Researcher: The target is an MbcA/ParS/Xre antitoxin family protein from Photobacterium leiognathi: MYMNIEYTQKNIRELGLDIFGDEVLFQKWLQTPIPALAGKTPNELCNTKDGRIQVWHVLSAIRYGDFS

The starting binder is a nanobody: DVQLVESGGGLVQPGGSLRLSCAASGRTSSIVAMGWFRQAPGKEREFVVAIRRGGRTYDAVSLEGRFTISRDNAKNTVYLQINSLRPEDTAVYYCASSDDVAAERLSLPEEYDYWGQGTLVTVSS

Folding the sequences together gives this model.
């Protein structure tokens, strides 16, 4: 049974704002090439469900700390 | 153009507690994270704890939860609470801040753009 998470742009936005605490900083992150996304920007990946899943996982790793 | 000023260091007894402060000023709106590092004589700089602007905290597992970071909502000030102090905690403690939205591994000194001068904590033996 998968977790009941919809990988929507809205849910990504909510998680991103929780991490960054600031709309301007979250928007900057969305436009920044991210190494964990193979150098792609979160914005260019969010156009597809598979891309949004990748962005969600990066944000989740940032939020929960992979090693805590 | 972010300035960080640490305070609160000093001489403490083993088993005691100490709270360090780090006040940020300047272009603080760009700060995405703040953290504490320490450096004992002859050792590499070591990650202690960090906090993201959204409130999430990250700590070094090897320090056994004895080090806690917190933030004053009204100020760009973070605190380091050190409990159950041991002689091996003797070090210069540095505050650092990051403006890099792409920063992911807050345990790495390379992720931080600005550093304070450090404050010395000495735990008597």
């Amino acid at each position: 049974m998968y977790m009941n998470i919809e990988y929507t742009q809205k849910n990504i936005r909510e998680l991103g704002l929780d991490i960054f605490g600031d709309e301007v900083l979250f928007q900057k992150w969305l436009q920044t090439p991210i190494p964990a996304l193979a150098g792609k920007t979160p914005n260019e990946l969010c156009n597809t469900k598979d891309g949004r899943i990748q962005v969600w996982h990066v944000l989740s790793a940032i939020r929960y700390g992979d090693f805590s | 153009d972010v300035q960080l000023v640490e305070s609160g260091g000093g001489l403490v007894q083993p088993g005691g507690s100490l709270r360090l402060s780090c006040a940020a000023s300047g272009r603080t709106s760009s700060i995405v994270a703040m953290g504490w590092f320490r450096q004992a004589p002859g050792k590499e700089r070591e990650f202690v704890v960090a906090i993201r602007r959204g409130g999430r905290t990250y700590d070094a597992v090897s320090l056994e939860g004895r080090f806690t970071i917190s933030r004053d909502n009204a100020k760009n000030t973070v605190y380091l609470q050190i409990n159950s102090l041991r002689p091996e905690d003797t070090a210069v403690y540095y505050c650092a801040s990051s403006d890099d939205v792409a920063a992911e591994r807050l345990s790495l000194p390379e992720e931080y753009d600005y550093w304070g001068q450090g404050t010395l904590v000495t735990v008597s033996s």

Numbering is sequential along each chain, not an antibody scheme. Where does the nanobody sit?

Modeller: Its CDR1 residue V32 rests on target L25. In CDR2, R52 lies against target I62 and R53 against F20 and G21, while G54 and Y58 hydrogen-bond to the target backbone. CDR3 contributes V101 and E104. Every structure and binding outcome here is computed, not measured.

Researcher: The first step is A102Y, in CDR3, where the alanine only grazes target I34. What happens?

Modeller: Predicted binding is weaker, and the complex has no reliable pose. There may be too little room for a ring. The starting design remains the baseline, the best so far, on which each step builds.

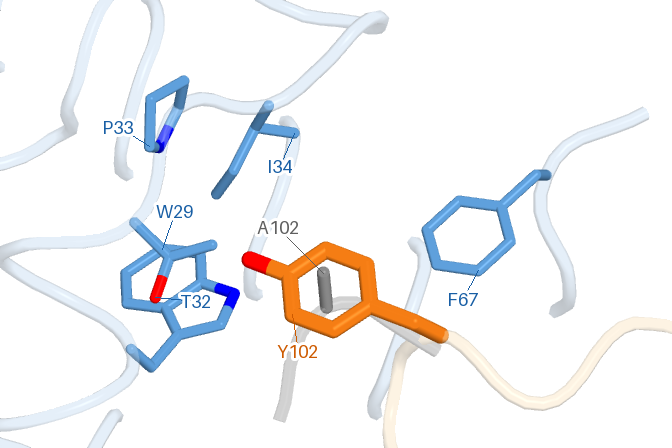
Binder A102Y near target W29, T32 and I34, with the old side chain gray, the new one orange and target residues blue. Dashes in these pictures mark polar contacts in a single prediction; the text goes by what most predictions agree on, which may be fewer bonds.

Researcher: What about S30T with V101D? S30, in CDR1, brushes target L25, and V101 nestles against F20, K28, W29 and T32.

Modeller: The pair weakens predicted binding and is dropped. No trustworthy arrangement emerges. Burying a charge beside aromatic rings is probably costly, even with K28 nearby, though S30T could contribute.

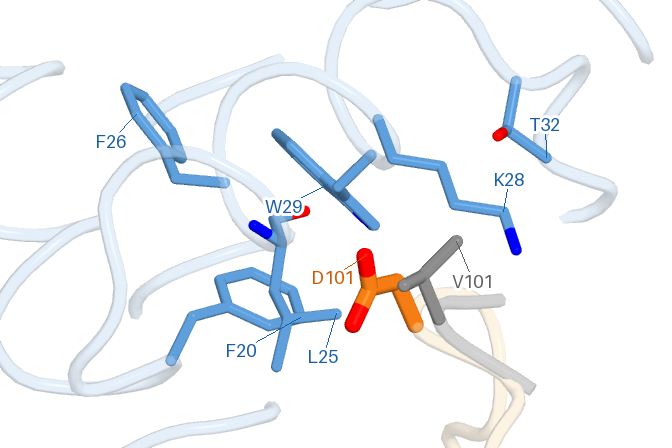
Binder V101D, overlaid on the baseline pose, near target F20, K28 and W29.

Researcher: And D99E? This CDR3 aspartate has only marginal contact with target K28.

Modeller: Predicted binding is weaker, so D99 stays. The placement becomes uncertain although the charge is preserved, and the contacts don't explain why.

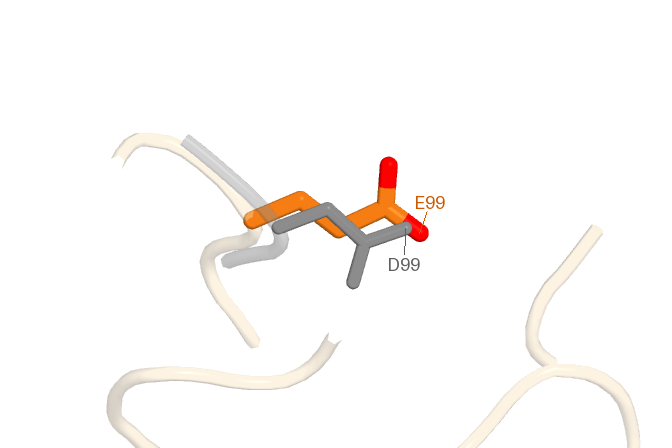
Binder D99E, with no target residue close enough to be drawn.

Researcher: Next come I31L and Y58S. I31, in CDR1, skims target L25; Y58 hydrogen-bonds to the backbone of I62 and lies against G65.

Modeller: Predicted binding is about the same, and the baseline holds. L31 still skims L25. S58 instead contacts target D66 and hydrogen-bonds to its backbone, while binder R56 loses touch with target Y64. One backbone bond may simply stand in for another.

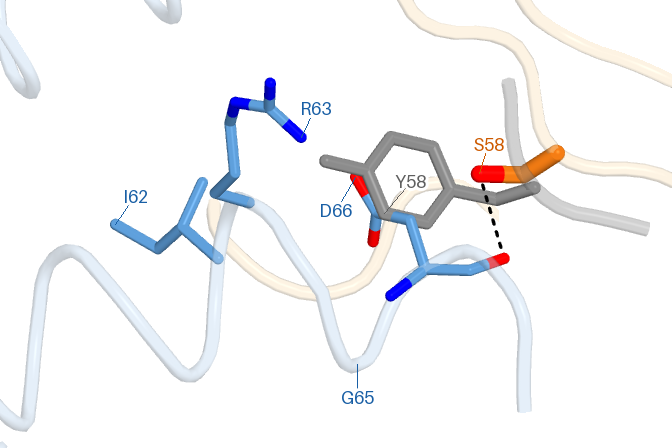
Binder Y58S beside target I62, G65 and D66.

Researcher: How do G54R and E104V fare? G54 makes a backbone-to-backbone hydrogen bond with target I19, and E104 rests on I62.

Modeller: They give weaker predicted binding and are set aside. With no dependable pose, I can only infer that a side chain at 54 crowds the close backbone approach, or that valine fits poorly at 104.

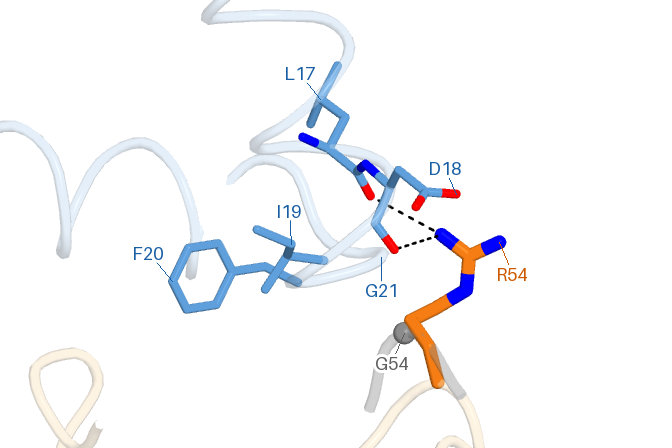
Binder G54R near target D18, I19 and F20.

Researcher: Take S29D with V101T. S29, in CDR1, lightly touches target L25, and V101 occupies the patch around F20 and W29.

Modeller: Predicted binding comes out weaker, so neither is kept. The pose is unresolved. Threonine has roughly valine's shape but swaps a methyl for a hydroxyl, which may suit that greasy patch poorly. S29D isn't ruled out as a cause.

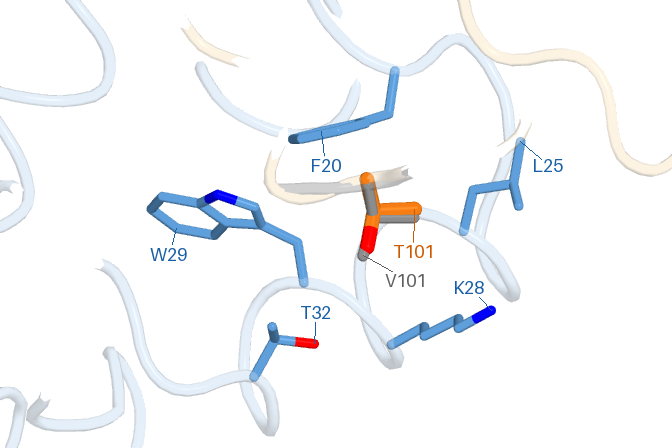
Binder V101T, overlaid on the baseline pose, near target F20, L25 and W29.

Researcher: What of E104Y and S107I, both in CDR3? E104 lies on target I62, and S107 has no consistent target contact.

Modeller: Predicted binding is stronger, and this becomes the baseline. Y104 reaches target A36, V58, I62 and F67. Binder R105 gains contact with F67, and R56 loses Y64. A ring plausibly suits this hydrophobic surface better than a carboxylate. I107 stays off the target, which points toward the tyrosine without isolating it.

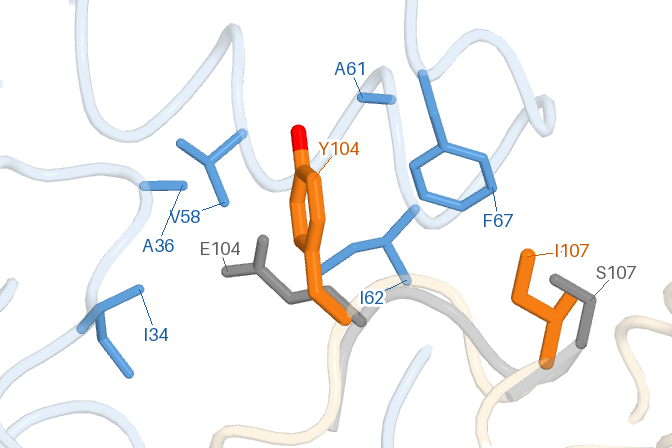
Binder E104Y and S107I, with target A36, V58, I62 and F67.

Researcher: Now R56G alone, in CDR2. The arginine leans on target R63, placing two positive charges close together.

Modeller: Predicted binding is essentially unchanged, so R56 stays. The glycine makes no lasting contact. Relief from repulsion may offset the lost packing.

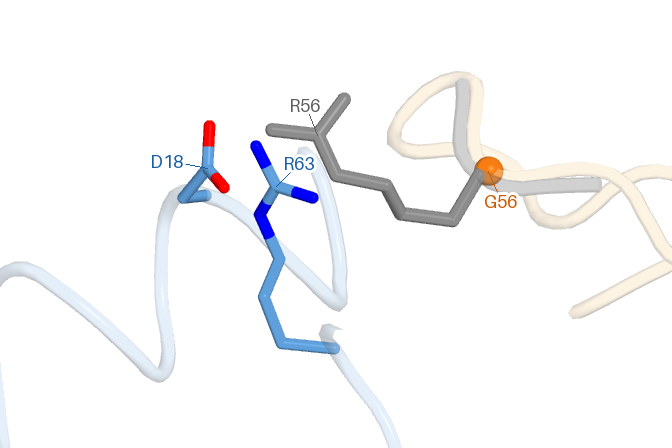
Binder R56G near target D18 and R63.

Researcher: Suppose we combine S30Y, R56D and I107S. S30 grazes target L25, R56 sits against R63, and I107 lacks a regular partner.

Modeller: Together they make predicted binding stronger, and all enter the baseline. D56 forms a salt bridge with target R63, and binder Y58 adds a hydrogen bond to the R63 backbone. Binder R105 trades F67 for a salt bridge with target D66. Y30 only grazes L25, and S107 stays clear. Better charge pairing might help, but no single substitution can take the credit.

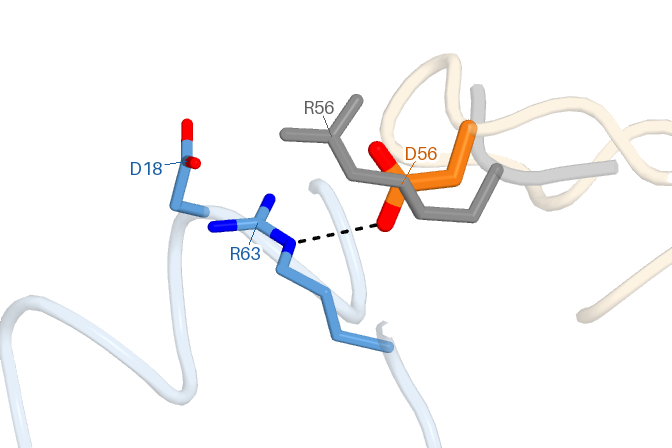
Binder R56D near target D18 and R63.

Researcher: What follows from I31P with Y104F? I31 just reaches target L25, and in this baseline Y104 rests on I62.

Modeller: Predicted binding is much weaker, and both are discarded. P31 loses its contact, while F104 lies on target A61 and I62. Binder R53 shifts from target G21 to L25 and a salt bridge with D22, and R105 loses its bridge to D66. Proline may distort CDR1, or the tyrosine hydroxyl may matter.

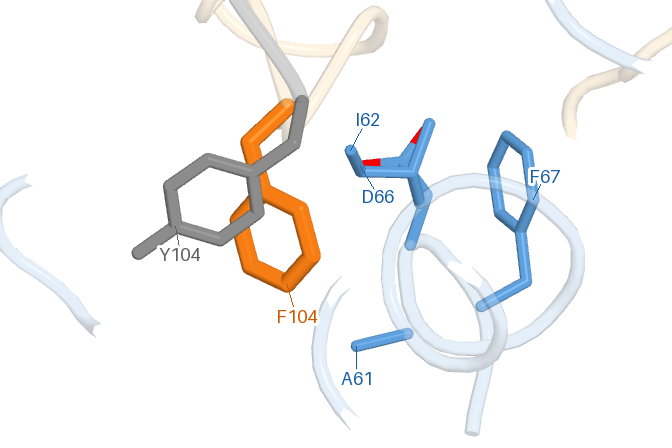
Binder Y104F beside target A61, I62 and F67.

Researcher: Consider V101Y and Y104W. The valine sits among target F20, K28, W29 and T32, and the tyrosine on I62.

Modeller: This step leaves predicted binding far weaker, so the baseline stands. No credible pose is found. Enlarging both side chains may overfill the space between CDR3 and the target.

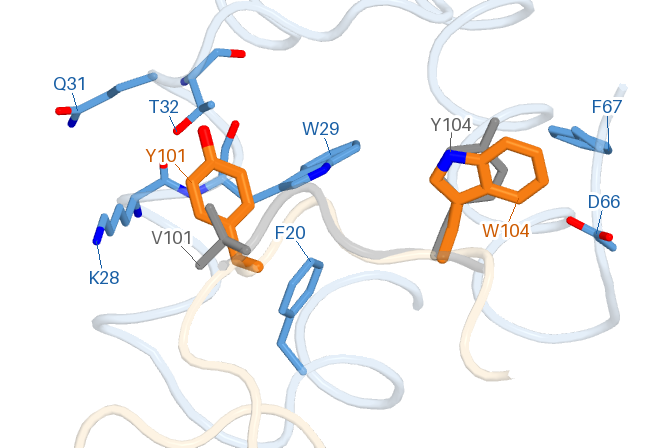
Binder V101Y and Y104W, overlaid on the baseline pose, with target F20, W29 and F67.

Researcher: And S29D, Y30E and D56R together? S29 and Y30 sit at the fringe of target L25, and D56 pairs with R63.

Modeller: Predicted binding is much weaker; none is retained. D29 and E30 remain at that fringe, R56 again presses its charge against target R63, and binder R53 moves from target G21 to L25. Renewed repulsion, neighbouring acids in CDR1 or loss of the Y30 ring could each be responsible.

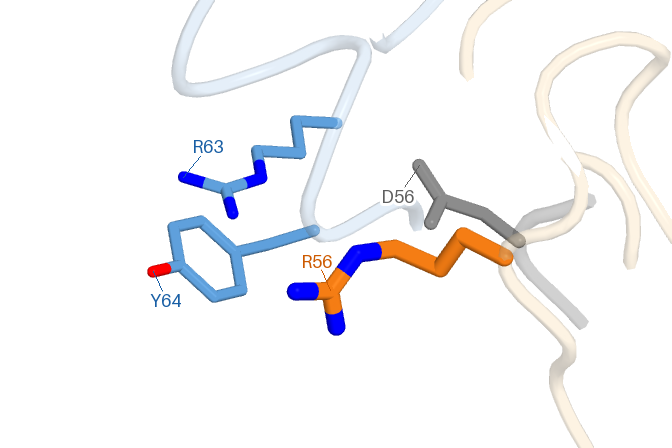
Binder D56R beside target R63 and Y64.

Researcher: What does D56G do by itself? The aspartate holds that salt bridge with target R63.

Modeller: It yields stronger predicted binding and becomes the baseline. G56 hardly meets R63. Binder Y104 gains target A61, R105 returns from D66 to F67, and R53 loses G21. So the bridge is dispensable, and glycine may let the loops settle differently. Since R56G made little difference earlier, the surrounding sequence, now with Y30 and S107, seems to matter too.

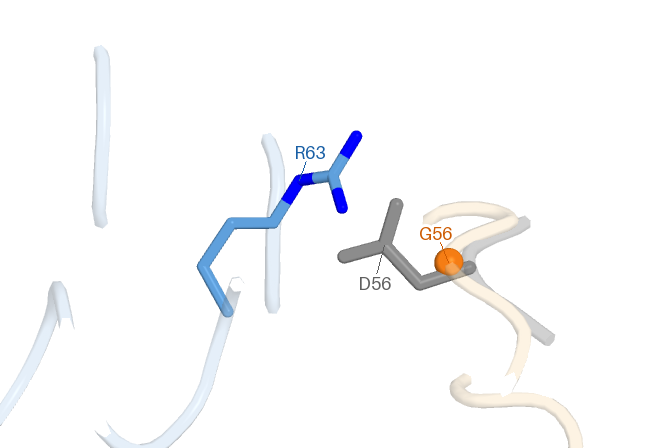
Binder D56G beside target R63.

Researcher: Then G54I with Y104F? G54 bonds to the backbone of target I19, and Y104 now covers A61, I62 and F67.

Modeller: Much weaker predicted binding results, and the pair is dropped. The model cannot place the nanobody with confidence. Like arginine, isoleucine may obstruct the backbone approach at 54, although the missing hydroxyl at 104 is also a candidate.

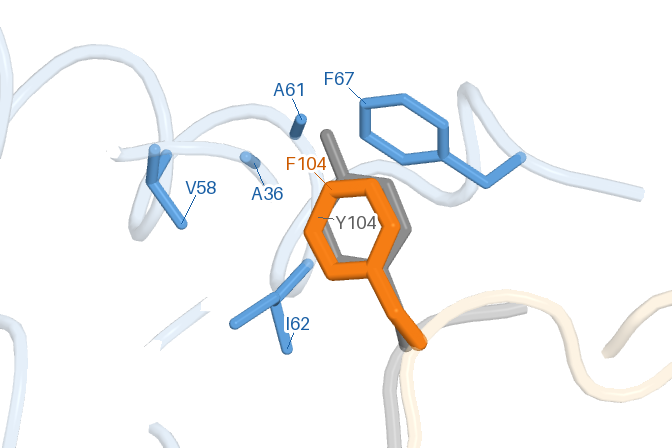
Binder Y104F near target A61, I62 and F67.

Researcher: How about I31F, V32L and R105M? I31 brushes target L25, V32 sits against it, and R105 lies on F67.

Modeller: Predicted binding is far weaker, leaving the baseline as it is. There is no reliable structure to inspect. Extra bulk may crowd L25, or methionine may be a poor stand-in for arginine against the F67 ring.

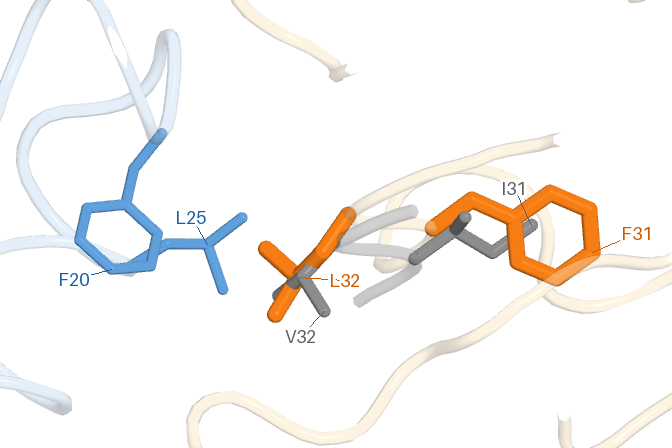
Binder I31F and V32L near target F20 and L25.

Researcher: Next is R52I with Y104W. R52 lies along target I62, and Y104 contacts A61, I62 and F67.

Modeller: They make predicted binding much weaker and aren't carried forward. The pose is again uncertain. A branched isoleucine may not reproduce arginine's reach, and tryptophan may be too broad.

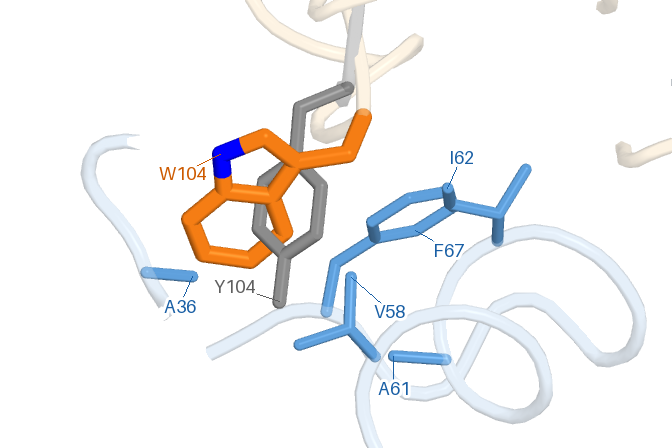
Binder Y104W near target V58, I62 and F67.

Researcher: And R52V with Y104F, where both original residues contact target I62, and Y104 also A61 and F67?

Modeller: Predicted binding is far weaker here too, so both are rejected. No convincing pose appears. Valine may be too short, but both replacements of R52 come with a change at 104, so the effects can't be separated.

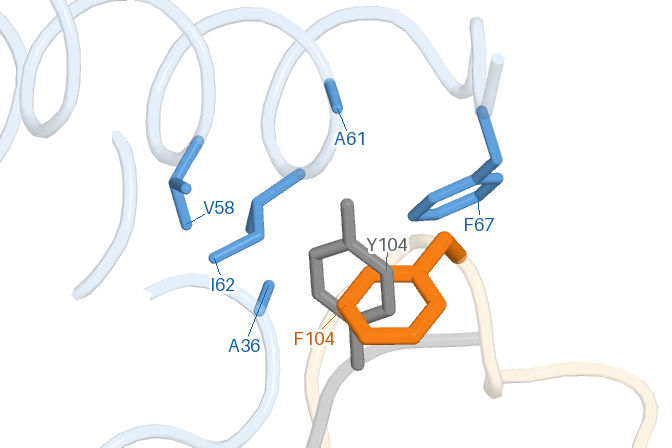
Binder Y104F, overlaid on the baseline pose, near target A61, I62 and F67.

Researcher: Which design is best overall?

Modeller: The baseline established by D56G: DVQLVESGGGLVQPGGSLRLSCAASGRTSYIVAMGWFRQAPGKEREFVVAIRRGGGTYDAVSLEGRFTISRDNAKNTVYLQINSLRPEDTAVYYCASSDDVAAYRLSLPEEYDYWGQGTLVTVSS

It differs from the start by S30Y, R56G and E104Y. Its predicted binding is much stronger, and its modelled interface is confident.

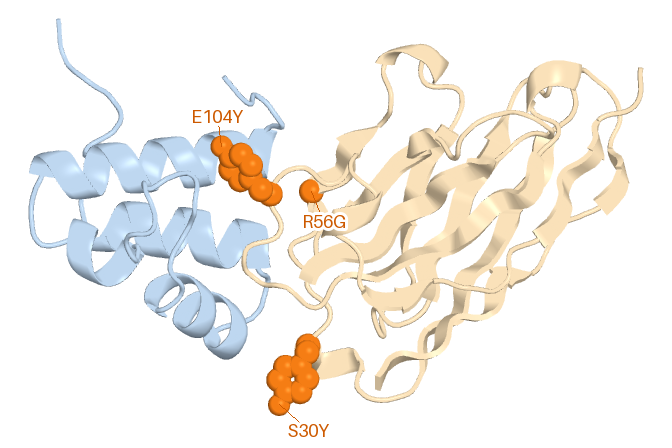
The final complex, with the target pale blue, the binder pale orange and side chains that differ from the start as orange spheres.

Researcher: What does this target want from a binder?

Modeller: The predictions favor covering two largely hydrophobic patches. On one, a compact nonpolar V101 meets target L25, K28, W29 and T32, with binder V32 on L25 and R53 on F20 and L25. On the other, binder Y104 covers target A61, I62 and F67, flanked by the long arginines R52 on I62 and R105 on F67. Backbone hydrogen bonds complete the interface, from binder G54 to target I19 and from Y58 to I62 and R63, though a variant with serine at 58 fares similarly.

At binder position 56, the predictions favor glycine over a salt bridge to target R63. They disfavor Y102 and E99, each tested alone. They also argue against polar or bulky residues at 101, side chains at 54, short branched residues at 52, and phenylalanine or tryptophan at 104, but those warnings are less certain because each comes from combined substitutions.